# Antibody substitutions against yeast LST7

The target is LST7 from Saccharomyces cerevisiae: MSSTVISLAHFCDKHGPRIISVTQSAEKGTLGEELLVPDYPTESYCESCLLQFPEESTRSMRCFIEDVPFITTQYSSIRYQLLNSIIKRAFSEETMIYDNMPFIFFDDLRGLNLVIGFKLYDENARGNERRYCFILTVDSRSHDDSMKMLSEHWNFIIGGFDKMIAYIKNIHKSEFLGKNKTVENNLETLNNNAFIGSYLRANKSKFGRNLVSLTDDKFLFVRIHKWNSFLLHTVMNENKLP

The starting antibody Fv, numbered sequentially along each chain: VH: QVELVQSGAEVKKPGESLKISCKGSGYPFTDFWIGWVRQAPGKGLEWMGIIYPGDSDTRYSPSFQGQVTISADKSISTAYLQWSSLKASDTAMYYCARQPWNFGWFDPWGQGTLVTVSS VL: DIALTQPASVSGSPGQSITISCTGTSSDVGTFNYVSWYQQHPGKAPKLMIYDVRKRPSGVSNRFSGSKSGNTASLTISGLQAEDEADYYCSSYTDSDTLVVFGGGTKLTVL

Modelled complex:
Amino acid sequence: MSSTVISLAHFCDKHGPRIISVTQSAEKGTLGEELLVPDYPTESYCESCLLQFPEESTRSMRCFIEDVPFITTQYSSIRYQLLNSIIKRAFSEETMIYDNMPFIFFDDLRGLNLVIGFKLYDENARGNERRYCFILTVDSRSHDDSMKMLSEHWNFIIGGFDKMIAYIKNIHKSEFLGKNKTVENNLETLNNNAFIGSYLRANKSKFGRNLVSLTDDKFLFVRIHKWNSFLLHTVMNENKLP
Amino acid sequence: QVELVQSGAEVKKPGESLKISCKGSGYPFTDFWIGWVRQAPGKGLEWMGIIYPGDSDTRYSPSFQGQVTISADKSISTAYLQWSSLKASDTAMYYCARQPWNFGWFDPWGQGTLVTVSS
Amino acid sequence: DIALTQPASVSGSPGQSITISCTGTSSDVGTFNYVSWYQQHPGKAPKLMIYDVRKRPSGVSNRFSGSKSGNTASLTISGLQAEDEADYYCSSYTDSDTLVVFGGGTKLTVL
């Protein structure tokens, strides 16, 4: 198992903090099927929680960077309880303001975690907003070694997450603003009218939307997979910067 | 004003059935979980289970699985707690409370329904 | 197996600060990240005082504060007043998201 992973998570209106995707490296020569996640209990997740690849039945994606396989899944066998604990901690952090400002936390149980949160407008969501974060997790290392690795790659990791977040926000904003003026007015009131938005939503669809739906980009998770794999490969191999 | 209003106190005999209610108002009822909490006389709070009225997703504490039925009628913004056969040990105060997501905090609470089961 | 342990009682004089502890098991990573605290006066429903470890809902005095260190969450009440005399419960949930747990409760007496 890789000691370093990148996660995308959100705060589901129904389910609370949930992992959307986990990207990790595998041993050279590992077949993608050998890292298949356990049976996925769809009753435990709503559409906003789901990882969605272009092929409807696809549950994982694999790529290779210099013969190292990288795999993205929704449900990861890499210590599911640990990752669940990490996202609960991340979304409970008072200093996370979802404006792309990074923060870190470390403890002996959760390892070292670098977190960047962001928000997207969703009229189906409570308060008309959905909260997300990207998390780099360094597990099973000493605190000093983990902090050294993070400090050596700080600007690279932050810049990498910022680029992906900016991409997501831009295509979401373009899709959202391409509809009508009522939607534009809701954007102007997003942070100040969270409860009013939830109240008005009572007469509409109750289901939150997947990131693919919010961006109208059926390849969004393919792009996230490839980008996160690139970030991980670079961090794991300090001599190979892109 | 967000409120949860519960049905009135009940006095029952062992073996009788009972259904108590919790009506929500002032918020989108189907968008929040409703939890049920028991408090026996002089005792602490015990979580019994929750329901999401929007799709009737219902979850029970292991201690209460099979002992009660939790349900909701979203058309009248009401959740229910039901026993098919009451026992004297079911004597307690029963609260409903709103949860913002399936394991979030409880706010607001209903006023409570006292259930007394005695021969 | 998850349990939240609180002292059965605490006491303090008006104007003092007191702390109520809530200690969970260490077997589950992150089990108590979402700790909430409830005040219950005799004959009344519980009232949310603290959520997400340290956040106060609107209308709750800033005399009430929450914290967490390791597997122990704490509720601190500063400037004790007679009306603070009540039962206090902590709550959290399991990492598997299958069970909500309340602490046994702490009776606060204001002397």

All structures and binding outcomes here are computed predictions, not laboratory measurements.

## Step 1. Heavy-chain Y52G

Heavy-chain Y52 rests against target K14. What happens when glycine takes its place?

The variant is predicted to bind far worse, so the starting design remains the template for further substitutions. No reliable pose emerges, though losing the ring probably removes support for K14.

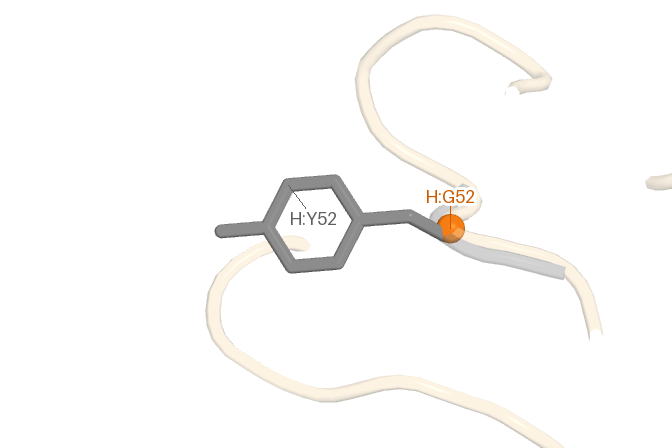
Heavy-chain Y52G, with the old side chain gray and the new residue orange; target residues, blue in close-ups, are too distant to appear. Only one of the repeated predictions is pictured each time, with dashes for its possible hydrogen bonds; the discussion ignores those that don't recur across predictions.

## Step 2. Heavy-chain Y52D

How does aspartate compare with the same tyrosine beside target K14?

It ranks lower. D52 touches K14 and forms a salt bridge with it, but the pose shifts, costing heavy-chain D57 its bridge to K14 and light-chain D97 its bridge to target R18. The new charge pair may simply displace existing ones.

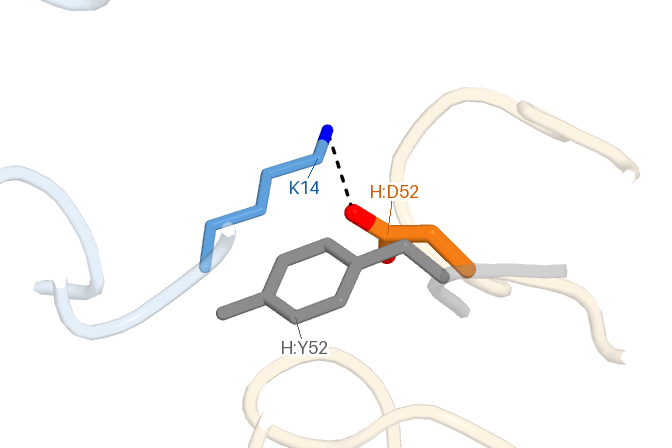
Heavy-chain Y52D beside target K14.

## Step 3. Heavy-chain W101M

Heavy-chain W101 lies against target F11, H15 and G16. What does a flexible methionine do here?

It is predicted to impair binding. M101 reaches F11 and G16 but not H15, and the antibody shifts. A flat ring may fit better against this surface, where glycine leaves the backbone accessible.

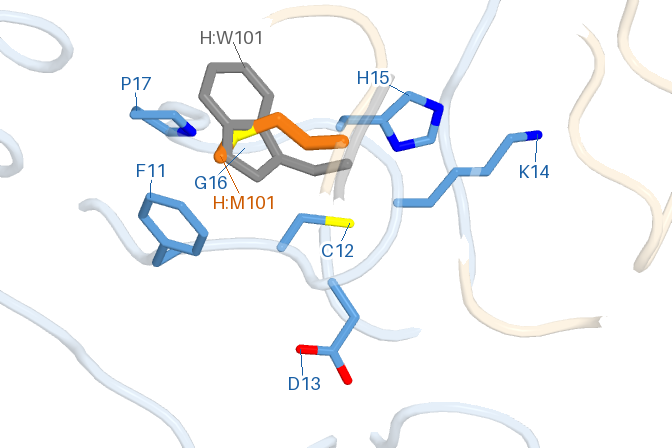
Heavy-chain W101M with target F11 through P17.

## Step 4. Heavy-chain W101Y

What if tyrosine replaces that tryptophan against target F11, H15 and G16?

The calculation favors it, and it becomes the template. Y101 keeps F11 and G16, while heavy-chain F103 gains contact with target P17 and light-chain N33 hydrogen-bonds to target S92. Tyrosine gives up H15 just as methionine does, so that loss cannot explain their difference. The smaller aromatic ring may let neighboring loops settle closer.

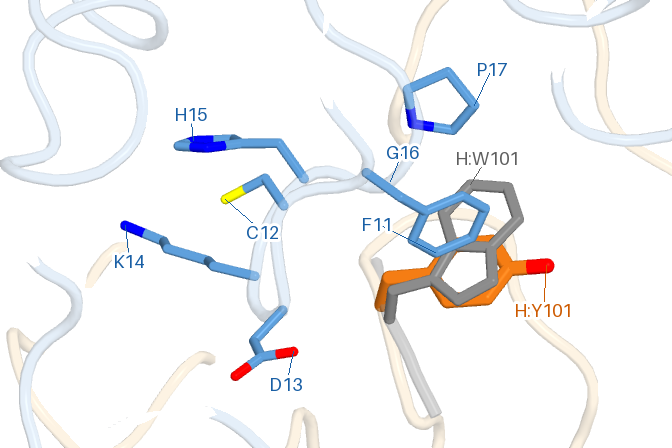
Heavy-chain W101Y with target F11 through P17.

## Step 5. Light-chain F32W/Y93E

Light-chain F32 has no stable target contact, and light-chain Y93 leans on target K88. What comes of a larger ring and an added acid?

The pair ranks about level with the template, which is retained. W32 meets target S85 and K88. E93 forms a salt bridge with K88 as light-chain D97 loses its own, so the lysine seems merely to trade partners.

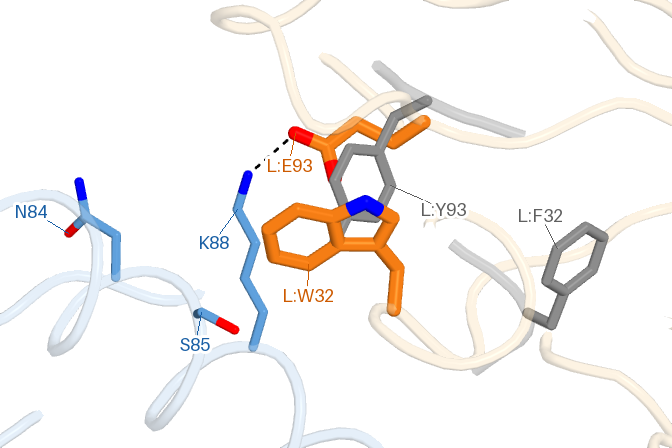
Light-chain F32W/Y93E near target N84, S85 and K88, with the old binder overlaid on the new pose.

## Step 6. Heavy-chain T30N/Y101S

Heavy-chain T30 grazes target S205, while heavy-chain Y101 covers target F11 and G16. How do two small polar residues fare?

They are predicted to bind more weakly. N30 finds no lasting contact, S101 only skims the target loop, and heavy-chain N102 loses its backbone hydrogen bond to target K14. The missing ring is a plausible cause, although this step does not isolate it.

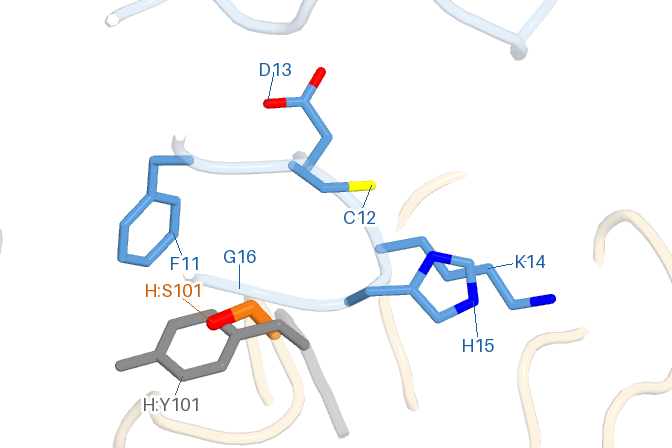
Heavy-chain Y101S with target F11 through G16.

## Step 7. Light-chain F32H

Light-chain F32 still lacks a steady partner. What difference does histidine make?

The calculation disfavors it. H32 touches target S85 and makes a backbone hydrogen bond to it, but the pose moves. Heavy-chain F103 leaves target P17 and K88, and light-chain N33 loses its bond to target S92. These losses may outweigh the gains.

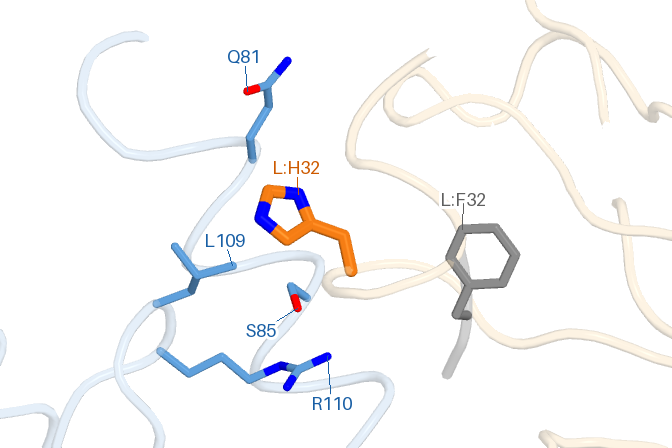
Light-chain F32H near target Q81, S85, L109 and R110, with the old binder overlaid on the new pose.

## Step 8. Light-chain F32Y/R54K

Light-chain R54 forms a salt bridge with target E94. What follows when it becomes lysine and the unengaged light-chain F32 becomes tyrosine?

This variant is predicted to bind more tightly and becomes the template. In a shifted pose, Y32 hydrogen-bonds to target S85 and lies against K88 and R89, while light-chain T31 gains contact with target R89 and R110. K54 keeps the bridge. Tyrosine's hydroxyl and ring plausibly suit a serine flanked by long side chains, but neither substitution is tested alone.

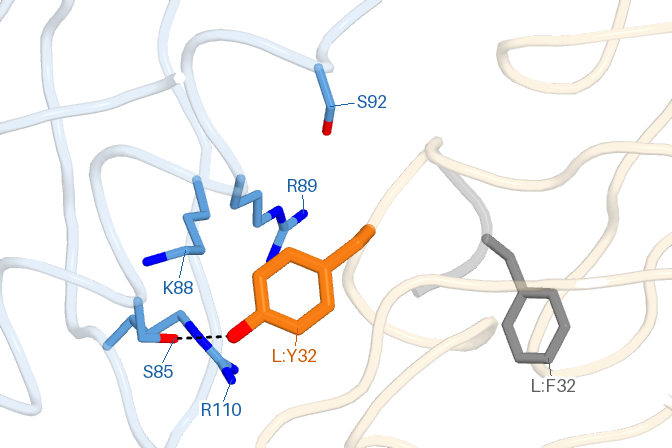
Light-chain F32Y near target S85, K88, R89, S92 and R110, with the old binder overlaid on the new pose.

## Step 9. Heavy-chain Y52D / light-chain K54R

Heavy-chain Y52 contacts target K14, and light-chain K54 pairs with target E94. How do aspartate and arginine behave in this setting?

Predicted binding is about unchanged, and the template stays. R54 bridges to E94 and lies against it. D52 bridges to K14, but heavy-chain D55 loses its bridge, again suggesting competition among acids. The contacts do not settle why Y52D's earlier penalty is absent.

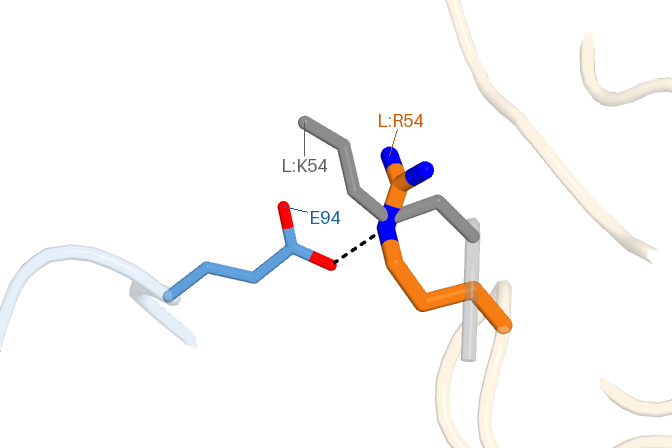
Light-chain K54R beside target E94.

## Step 10. Heavy-chain F32Q/N102Y

Heavy-chain F32 sits against target R126. Heavy-chain N102 touches target H15 and shares a backbone hydrogen bond with K14. What if the first position loses a ring and the second gains one?

The design ranks far lower and adopts a different pose. Q32 holds no steady contact. Y102 spreads over target F11, H15, G16 and P17, and its backbone bonds to D13 instead. Lost packing at 32, added bulk at 102, or both could be responsible.

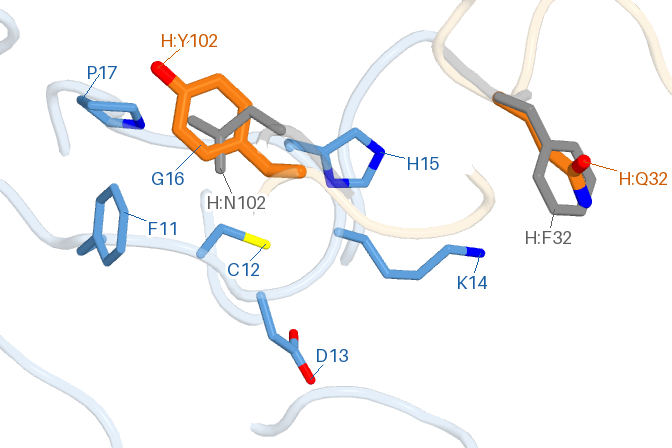
Heavy-chain F32Q/N102Y with target F11 through P17, with the old binder overlaid on the new pose.

## Step 11. Heavy-chain F32Y/N102E

With heavy-chain F32 on target R126 and heavy-chain N102 at target K14 and H15, how do tyrosine and glutamate compare?

They are predicted to improve binding slightly, and both enter the template. The old contacts persist, and E102 adds a salt bridge to target R18. That charge pair may help, though its effect cannot be separated from the tyrosine's.

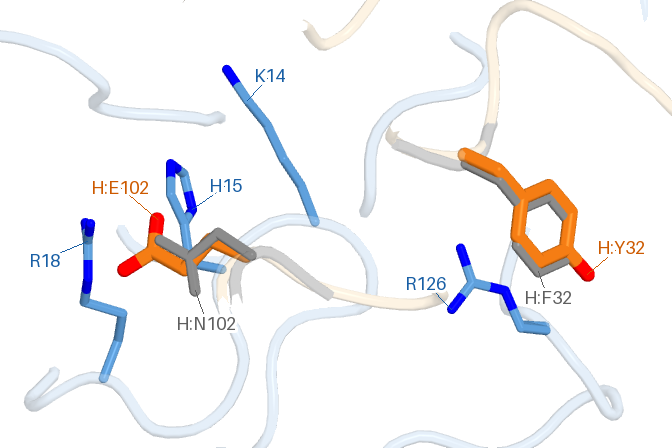
Heavy-chain F32Y/N102E with target K14, H15, R18 and R126.

## Step 12. Heavy-chain E102Q / light-chain K54H

Heavy-chain E102 bridges to target R18, and light-chain K54 to target E94. How much do these charges matter?

The variant ranks about the same, leaving the template in place. Both bridges disappear, but Q102 keeps its contacts with target K14 and H15, and H54 hydrogen-bonds to E94. Heavy-chain R59 also no longer sits near the like-charged R18, which may offset the losses.

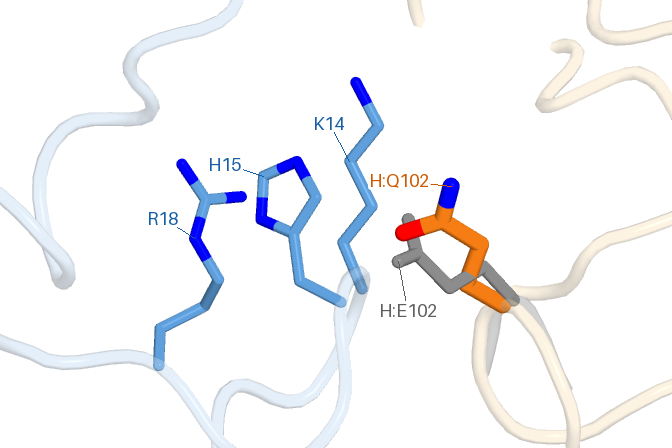
Heavy-chain E102Q with target K14, H15 and R18.

## Step 13. Heavy-chain W33D / light-chain S26Q

Heavy-chain W33 presses against target K14 and hydrogen-bonds to its backbone, while light-chain S26 just brushes target R110. What do aspartate and glutamine bring?

The pair is strongly disfavored by the calculation. D33 scarcely reaches K14, Q26 has no stable partner, and heavy-chain E102 loses its bridge to target R18. Tryptophan's removal is the likelier cause, since aspartate supplies neither its broad surface nor its hydrogen-bond donor, but it is not tested alone.

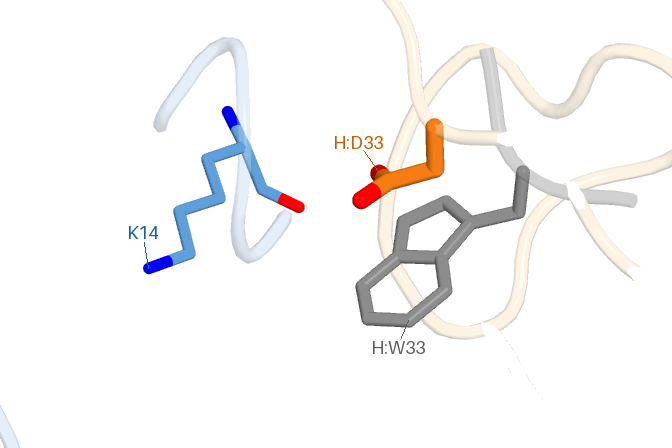
Heavy-chain W33D beside target K14.

## Step 14. Heavy-chain D31Y/E102N

Heavy-chain D31 bridges to target K206 and makes a backbone hydrogen bond to R126; heavy-chain E102 bridges to target R18. What if both turn neutral?

Predicted binding is slightly worse, and the template stands. Y31 lies against K206 and both positions keep their backbone bonds, but the two salt bridges are gone. Those charges may together make a modest contribution.

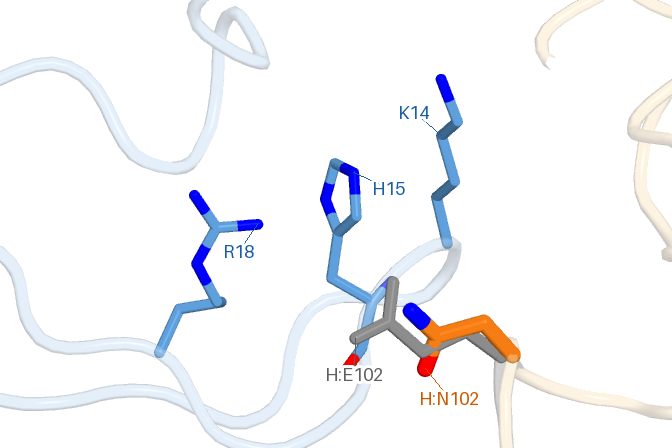
Heavy-chain E102N with target K14, H15 and R18.

## What LST7 wants from a binder

The best design comes from step 11 and is predicted to bind far better than the start. It carries heavy-chain F32Y/W101Y/N102E and light-chain F32Y/R54K: VH: QVELVQSGAEVKKPGESLKISCKGSGYPFTDYWIGWVRQAPGKGLEWMGIIYPGDSDTRYSPSFQGQVTISADKSISTAYLQWSSLKASDTAMYYCARQPYEFGWFDPWGQGTLVTVSS VL: DIALTQPASVSGSPGQSITISCTGTSSDVGTYNYVSWYQQHPGKAPKLMIYDVKKRPSGVSNRFSGSKSGNTASLTISGLQAEDEADYYCSSYTDSDTLVVFGGGTKLTVL

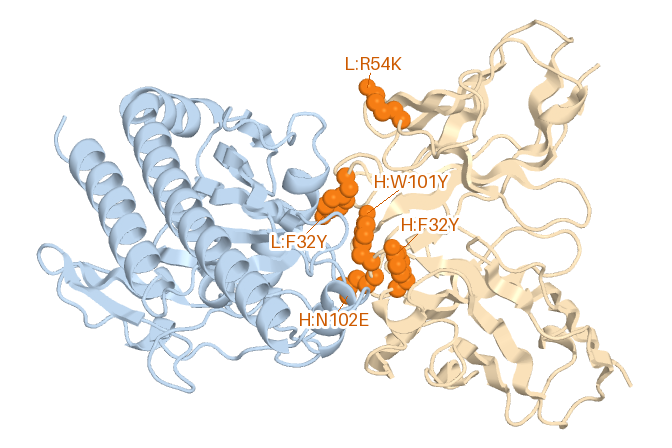
The final complex, with LST7 pale blue, the antibody pale orange and side chains that differ from the start as orange spheres.

On the heavy chain, the predictions favor a mix of rings and acids around target K14: W33 and Y52 for packing, D55 and D57 for charge. Tyrosine is the best residue tried at heavy-chain 101, against target F11 and G16. Heavy-chain 102 suits a polar residue that preserves the backbone bond to K14, perhaps with a small edge for glutamate. A ring at heavy-chain 32 meets target R126, and an acid at 31 pairs with target K206.

On the light chain, the favored design places Y32, Y34 and Y93 along the target helix around K88, with N33 bonding to target S92 and D95 bridging to target R110. Light-chain 54 appears tolerant of lysine, arginine or histidine opposite target E94.

The predictions generally disfavor variants that strip rings from heavy-chain 32, 33, 52 or 101, as well as those with tyrosine at heavy-chain 102 or histidine at light-chain 32. Although the site is rich in positive charge, they show no gain from an acid that takes over another acid's partner.